# Fitting a nanobody to an HNH nuclease domain-containing protein

One leucine on a strand of this target meets the starting nanobody in two ways, offering its side chain for packing and its backbone for a hydrogen bond. The target is an HNH nuclease domain-containing protein from Coriobacteriales, possibly just one domain of it.

Target sequence: MIVPRYDWELDALLREQRKRNGHDRAFYNSARWRRLRARVLAEFHGESQYELGLEPSRYVPAETVHHVMHVDEYPGWALSEFALDADGNLIRNLIPLSHAAHDIAHGRFGKNVRAQAALTDEMW

Starting nanobody (VHH): QVQLVESGGGLVQAGGSLRLSCAASGNIYWLNIMGWYRQTPGSQRELVATIASGSRYYAGNTNYVDSVKGRFTISGDNAKNTVYLQMSSLKPEDTAVYYCNLGQWNFPDMKPKDYWGQGTQVTVSS

Modelled complex:
Amino acid sequence: MIVPRYDWELDALLREQRKRNGHDRAFYNSARWRRLRARVLAEFHGESQYELGLEPSRYVPAETVHHVMHVDEYPGWALSEFALDADGNLIRNLIPLSHAAHDIAHGRFGKNVRAQAALTDEMW
Amino acid sequence: QVQLVESGGGLVQAGGSLRLSCAASGNIYWLNIMGWYRQTPGSQRELVATIASGSRYYAGNTNYVDSVKGRFTISGDNAKNTVYLQMSSLKPEDTAVYYCNLGQWNFPDMKPKDYWGQGTQVTVSS
């Protein structure tokens, strides 16, 4: 296994697509993303990871795979299950979540038009 | 809060072996990555080895920097929230302070968080 590396070619591609289109739908509809999303969901047996941590724990289907390194800020991590933070520490980048858990992850910090658009694109 | 305690460092001759341990306590979630980083004076910390927990149904995935592959093995005991670094065929270049790290998705605030141990010195004499 190798340490993940930031994909600068993907970064440039996704920034150009967003500039042209105003959103990231092309990425979320891409074959590369859909294959990665399916593999990650299979790894986690289709279960939302947030509700497993509740008391009592609940088994809820995942409806999205959440990017910890947001695609709009870090497009070069968008196709990586693991990423490196600014200090070079390995983090898990892709987390299966239910629709409700995904909304909680973004909604608790207020809303702006771009943040809301990113949530919608991830559900596609 | 999470606390990490390293042990097992020391002085060893080249070609020798050491086993480092890192015990984590506090609010540990299943989506975590534990591992070892090392640092020499005047340099940035470098990743040595990590083990990631998977889903509730998986053993964790391991990663190694190229310079330690085949010589170091990371393993974990999930019941004890403890990871081990078995270090074999040690070289003087492995001399460093070894730090344990735990990075996790902190479910209450839905953000990644990471924690560091105090470090344990490993010294490999020629």
């Amino acid at each position: 296994m190798i340490v993940p590396r930031y994909d600068w070619e993907l970064d440039a591609l996704l920034r150009e697509q967003r500039k042209r289109n105003g959103h990231d739908r092309a990425f979320y509809n891409s074959a590369r993303w859909r294959r990665l999303r399916a593999r990650v969901l299979a790894e986690f047996h289709g279960e939302s990871q947030y509700e497993l941590g509740l008391e009592p724990s609940r088994y809820v289907p995942a409806e999205t795979v959440h990017h910890v390194m947001h695609v709009d800020e870090y497009p070069g991590w968008a196709l990586s299950e693991f990423a490196l933070d600014a200090d070079g520490n390995l983090i898990r980048n892709l987390i299966p979540l239910s629709h409700a858990a995904h909304d909680i992850a973004h909604g608790r910090f207020g809303k702006n038009v771009r943040a809301q658009a990113a949530l919608t694109d991830e559900m596609w | 809060q999470v606390q990490l305690v390293e042990s097992g460092g020391g002085l060893v001759q080249a070609g020798g072996s050491l086993r480092l341990s890192c015990a984590a306590s506090g609010n540990i979630y299943w989506l975590n990555i534990m591992g070892w980083y090392r640092q020499t004076p005047g340099s940035q910390r470098e990743l040595v080895a990590t083990i990631a927990s998977g889903s509730r149904y998986y053993a964790g995935n391991t990663n190694y920097v190229d310079s330690v592959k085949g010589r170091f093995t990371i393993s974990g005991d999930n019941a004890k929230n403890t990871v081990y670094l078995q270090m074999s065929s040690l070289k003087p270049e492995d001399t460093a302070v070894y730090y344990c790290n735990l990075g996790q998705w902190n479910f209450p605030d839905m953000k990644p968080k990471d924690y560091w141990g105090q470090g344990t010195q490993v010294t490999v004499s020629s």

Every structure and outcome here is computed, not measured. Numbering runs sequentially along each chain, without an antibody numbering scheme.

That leucine is the target's Leu90. Around it, the nanobody's framework and three binding loops, CDR1 to CDR3, cover a surface of strands and helices. Each variant mutates the nanobody and is compared with the incumbent, the best design so far.

## 1. R56Y

Arg56 in CDR2 only grazes the target's Leu52 and Ser57. With tyrosine there, predicted binding is about unchanged, and the starting design remains the incumbent. The ring rests against the target's His45, a contact that apparently adds little.

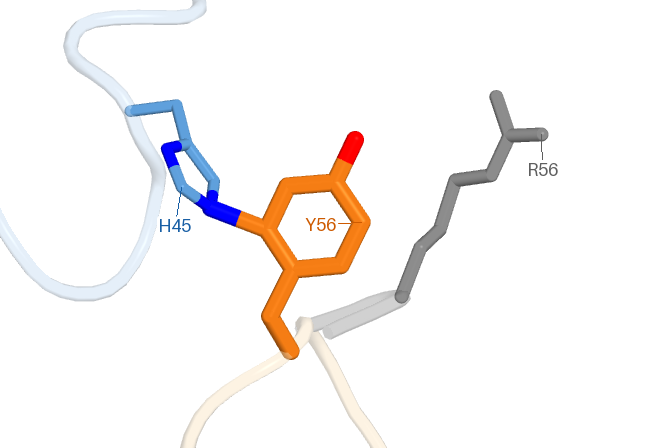
R56Y near target His45, with the old binder laid onto the new pose: old side chain gray, new one orange, target residues blue. Each close-up shows one of several predicted models, with close polar atoms joined by dashes; the text counts only contacts that most of the models share.

## 2. L31H

Leu31 in CDR1 packs against the target's Phe44, Gln49 and Ile95. Histidine is predicted to weaken binding and is dropped. The variant has no reliable pose to inspect, but a flat, polar ring plausibly suits this largely greasy patch less well than leucine.

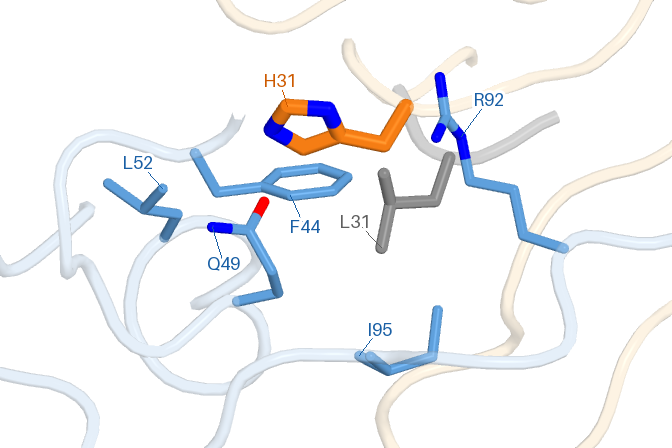
L31H with target Phe44, Gln49, Leu52, Arg92 and Ile95.

## 3. G54S

Gly54 in CDR2 makes only glancing contact with the target's Phe44 and Arg92. Serine comes out ahead in the prediction, making this variant the incumbent. Ser54 packs against Phe44, while the nanobody's Ser55 gives up that contact. A small side chain may fill space that glycine leaves empty and steady the loop.

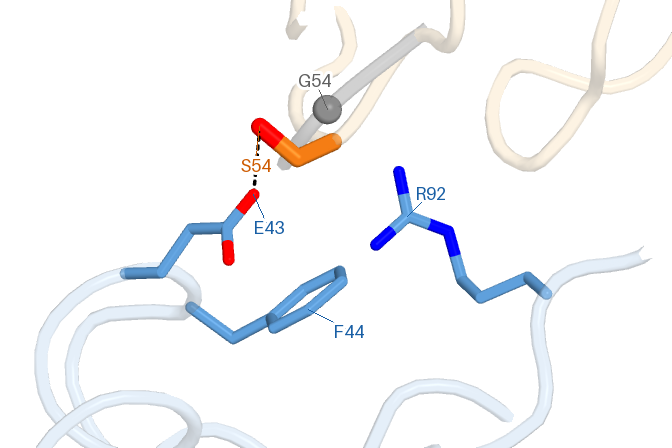
G54S beside target Glu43, Phe44 and Arg92.

## 4. D114H

Asp114 in CDR3 brushes the target's Asn89, and in the starting model it lies near the target's Asp85. Histidine is predicted to strengthen binding and is carried forward with Ser54. His114 packs against Asn89. The gain may reflect both this closer fit and the removal of a negative charge near another one.

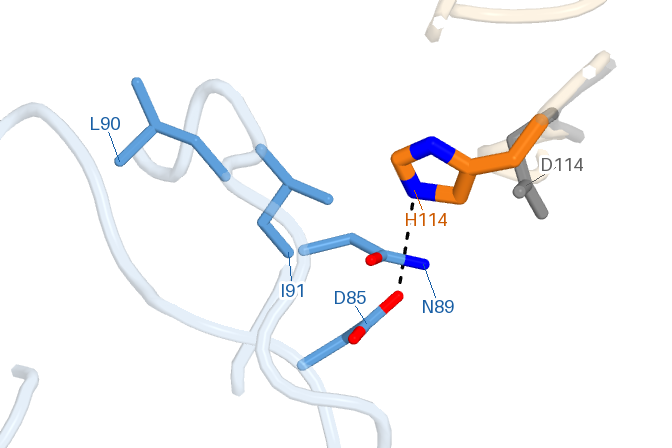
D114H with target Asp85, Asn89, Leu90 and Ile91.

## 5. L31F + Y58G

In the incumbent, Leu31 touches the target's Phe44, Gln49, Arg92 and Ile95, while Tyr58 in CDR2 has no consistent partner. The pair comes out behind in the prediction and is discarded.

Phe31 keeps only Gln49, and Gly58 finds no partner. The nanobody's Trp30 loses its hydrogen bond to Gln49 and its contact with the target's Gly53. A bulky ring may unsettle CDR1, though the glycine could also be responsible.

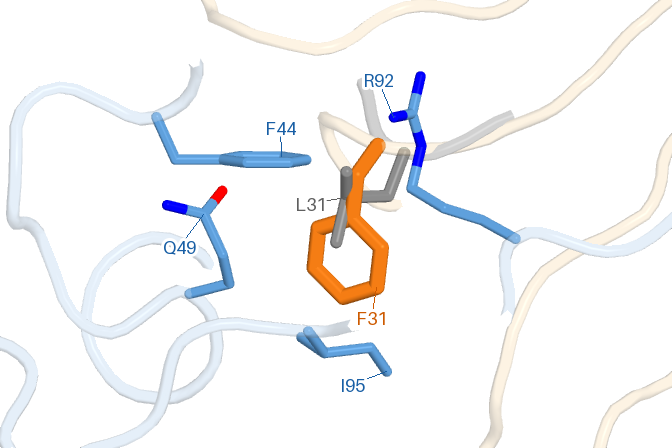
L31F with target Phe44, Gln49, Arg92 and Ile95.

## 6. A52P + M110G

Ala52 in CDR2 sits against the target's Phe82. Met110 in CDR3 reaches across the target's Tyr50, Leu97, Ala101, Ile104 and Ala105. Together the mutations are predicted to weaken binding, so neither is kept.

Pro52 leaves Phe82 and just skims the target's Arg92, and the nanobody's Ser54 loses a hydrogen bond to the target's Glu43. Gly110 has no lasting contacts, although the nanobody's Trp105 picks up Leu97 and Ala105. A distorted CDR2, a looser CDR3 or both could explain the result.

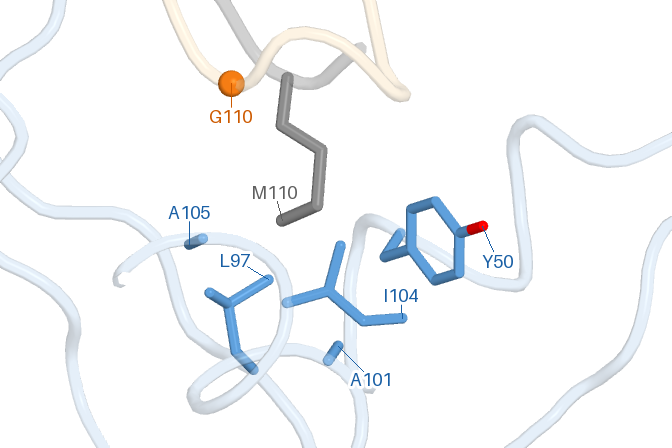
M110G with target Tyr50, Leu97, Ala101, Ile104 and Ala105.

## 7. I33F

Ile33 in CDR1 nestles among the target's Phe82, Leu90, Ile91 and Arg92. Phenylalanine comes out behind in the prediction, and isoleucine stays. The ring retains Leu90 and Ile91 but loses the other two, and new contacts from the nanobody's Tyr57 and His114 do not compensate. Both side chains are hydrophobic, so shape is the likely issue.

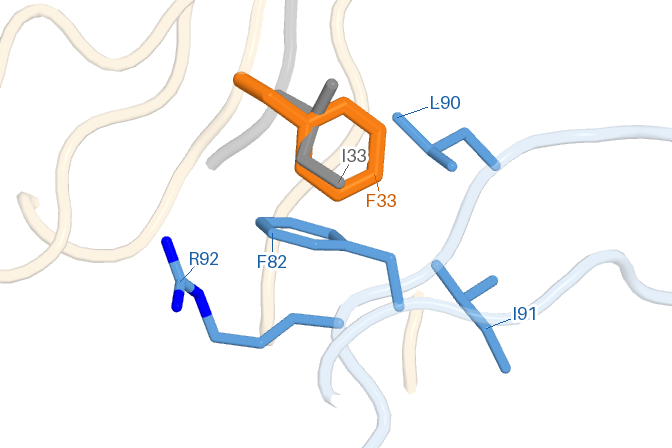
I33F among target Phe82, Leu90, Ile91 and Arg92.

## 8. T50Y + M110S

Thr50 in CDR2 lies against the target's Leu90, and Met110 covers the patch around the target's Ala105. The prediction puts this pair about level with the incumbent, which holds its place.

The nanobody's new Tyr50 still contacts Leu90, while Ser110 only grazes the target's Val68. In CDR2, Arg56 gains a hydrogen bond to the backbone of the target's Leu52, and Tyr58 reaches the target's His45. Framework residues Tyr37 and Trp116 let go of the target's Asn89. These gains and losses may cancel.

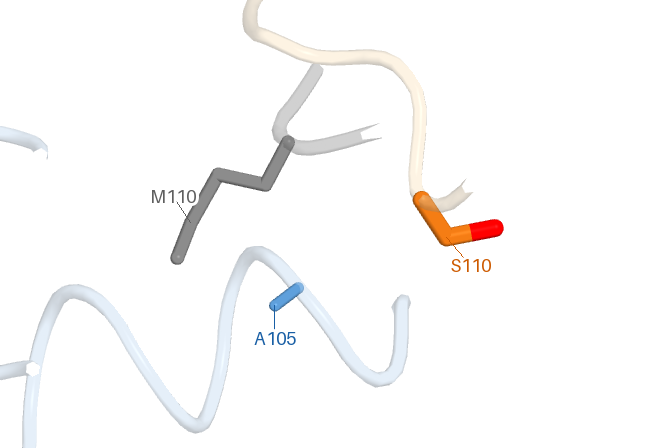
M110S near target Ala105, with the old binder laid onto the new pose.

## 9. A52R

Ala52 presents a single methyl group to the target's Phe82. Arginine is predicted to weaken binding and is not retained. It still touches Phe82, but brings a positive charge close to the target's Arg92. Repulsion is a likely cause, perhaps along with crowding, and the nanobody's Tyr37 also loses its packing against the target's Asn89.

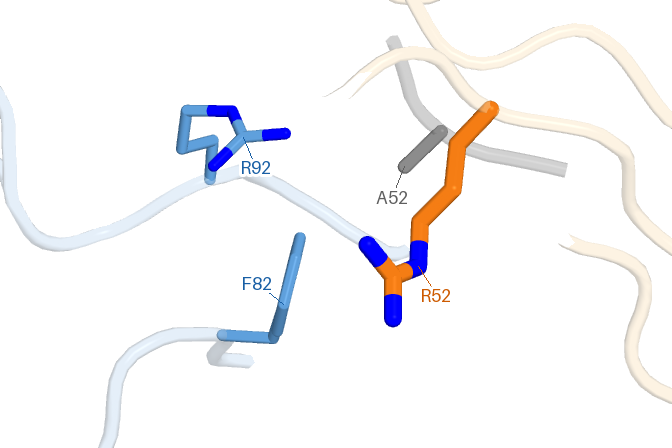
A52R beside target Phe82 and Arg92.

## 10. M110S

Here serine alone replaces Met110, which spans the target's Tyr50, Leu97 and the helix around Ile104. Predicted binding hardly moves, and the incumbent keeps methionine.

Ser110 merely brushes the target's Val68, but the nanobody's Phe107 takes over the target's Ala101, Ile104 and Ala105. CDR3 seems able to cover this hydrophobic patch in more than one way. That casts suspicion on the proline in variant 6, although glycine at 110 is never tested alone.

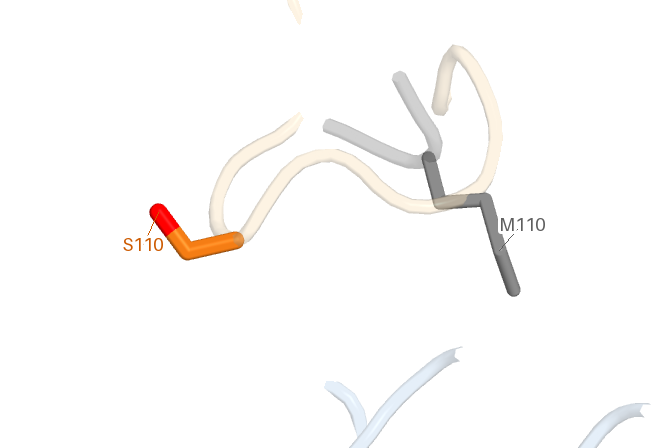
M110S with the old binder laid onto the new pose and no target residue close enough to draw.

## 11. R56K + P112N

In the incumbent, Arg56 packs against and hydrogen-bonds to the target's Tyr59, while Pro112 in CDR3 touches the target's Val68. This variant comes out ahead in the prediction, and both mutations join the incumbent.

Lys56 has no regular partner, and Asn112 packs against the target's Ile91. Removing proline may free CDR3 to settle against that strand. However, the contacts do not clearly explain the gain, and neither mutation can be credited alone.

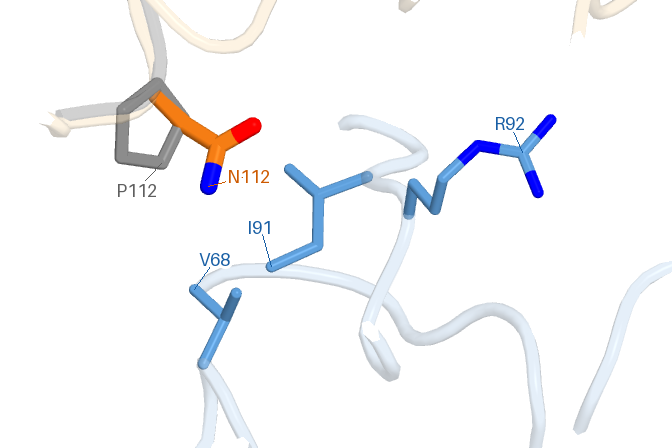
P112N with target Val68, Ile91 and Arg92.

## 12. S54P

Ser54 now hydrogen-bonds to the target's Glu43 and packs against both Glu43 and Phe44. Proline is predicted to weaken binding, so serine stays. Pro54 holds neither residue, and new hydrogen bonds from the nanobody's Lys56 and Tyr57 do not make up for it. Like glycine, proline lacks a hydroxyl, and its ring may also bend the loop unfavorably.

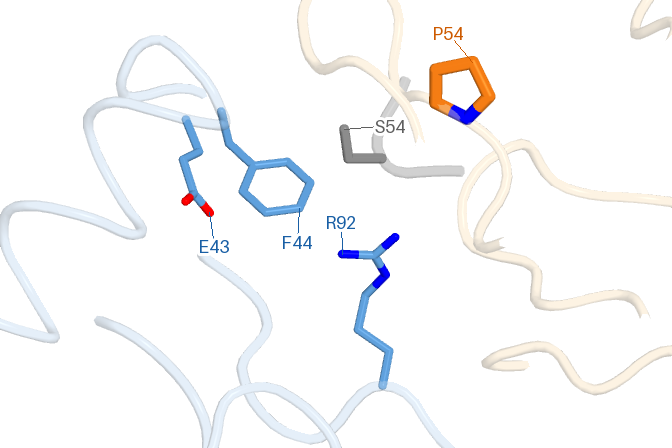
S54P beside target Glu43, Phe44 and Arg92.

## 13. S53L

Ser53 in CDR2 uses its backbone to hydrogen-bond to the target's Arg92. The leucine variant comes out behind in the prediction and is set aside. The bond disappears, and neighboring Ser54 slips off the target's Phe44. Leucine has the same backbone atoms, so its bulk probably moves the loop out of position.

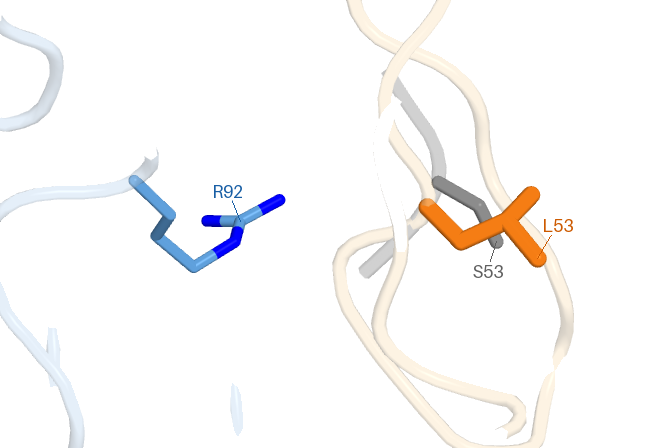
S53L near target Arg92.

## 14. W105L

Trp105 in CDR3 rests on the target's Val68 and Ile95. Leucine leaves predicted binding much as it was, and the incumbent stands. Leu105 keeps only Ile95. Elsewhere in the loop, Pro108 gains the target's Tyr50, while Met110 loses the target's Ala101 and Ile104. A smaller hydrophobic residue appears sufficient, perhaps because CDR3 can repack.

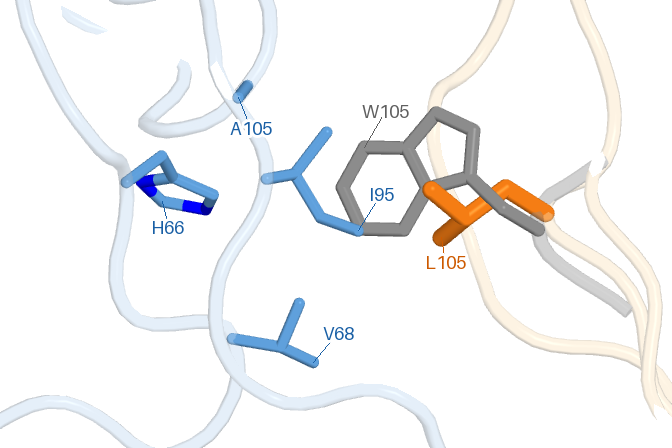
W105L with target His66, Val68, Ile95 and Ala105.

## 15. W30R

Trp30 in CDR1 hydrogen-bonds to the target's Gln49 and lies over its Leu52 and Gly53. Arginine is predicted to weaken binding and is left out. Arg30 makes no persistent contact. It can donate hydrogen bonds, but probably cannot replace the broad, rigid ring that covers this stretch of helix.

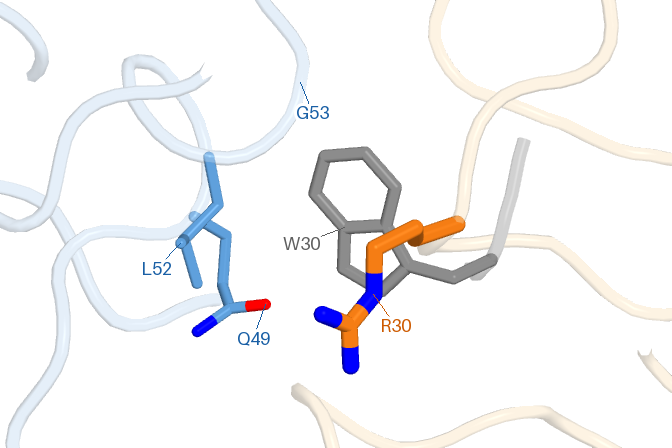
W30R with target Gln49, Leu52 and Gly53.

## The best design

Variant 11 is the best overall, carrying G54S + R56K + P112N + D114H.

Final sequence: QVQLVESGGGLVQAGGSLRLSCAASGNIYWLNIMGWYRQTPGSQRELVATIASSSKYYAGNTNYVDSVKGRFTISGDNAKNTVYLQMSSLKPEDTAVYYCNLGQWNFPDMKNKHYWGQGTQVTVSS

It comes out far ahead of the starting design in the prediction, with moderate confidence in the modelled interface. In this model, His114 also hydrogen-bonds to the target's Asp85.

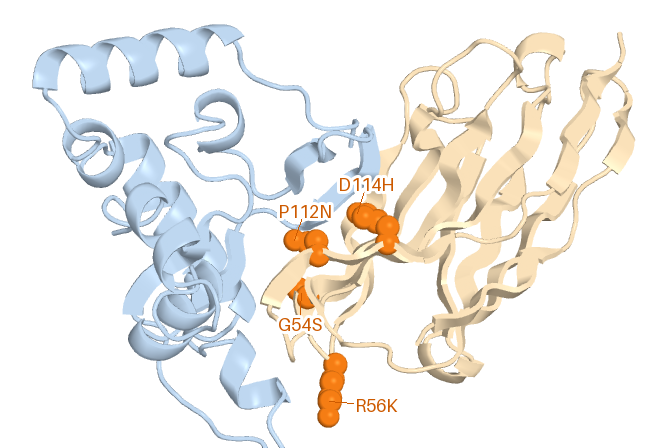
The final complex, with the target pale blue, the binder pale orange and side chains that differ from the start as orange spheres.

## What this target wants from a binder

The predictions favor a closely fitted CDR1. Tryptophan at 30 covers the target's helix from Gln49 to Gly53, leucine at 31 meets its Phe44 and Ile95, and isoleucine at 33 sits by its Phe82 and Leu90. Avoid arginine at 30, histidine at 31 and phenylalanine at 33, and treat phenylalanine at 31 with caution.

In CDR2 they favor small residues: alanine at 52 against the target's Phe82, serine at 53 with its backbone bonded to Arg92, and serine at 54 against Glu43 and Phe44. Avoid arginine at 52, leucine at 53 and proline at 54.

In CDR3 they favor histidine over a negative charge at 114, near the target's Asp85 and Asn89. Asparagine at 112 is supported only together with lysine at 56. The hydrophobic contacts are more forgiving, tolerating leucine at 105 or serine at 110 without a predicted gain. Framework residues Tyr37 and Trp116 complete the interface at the target's Asn89 and Leu90, though no variant tests alternatives to them.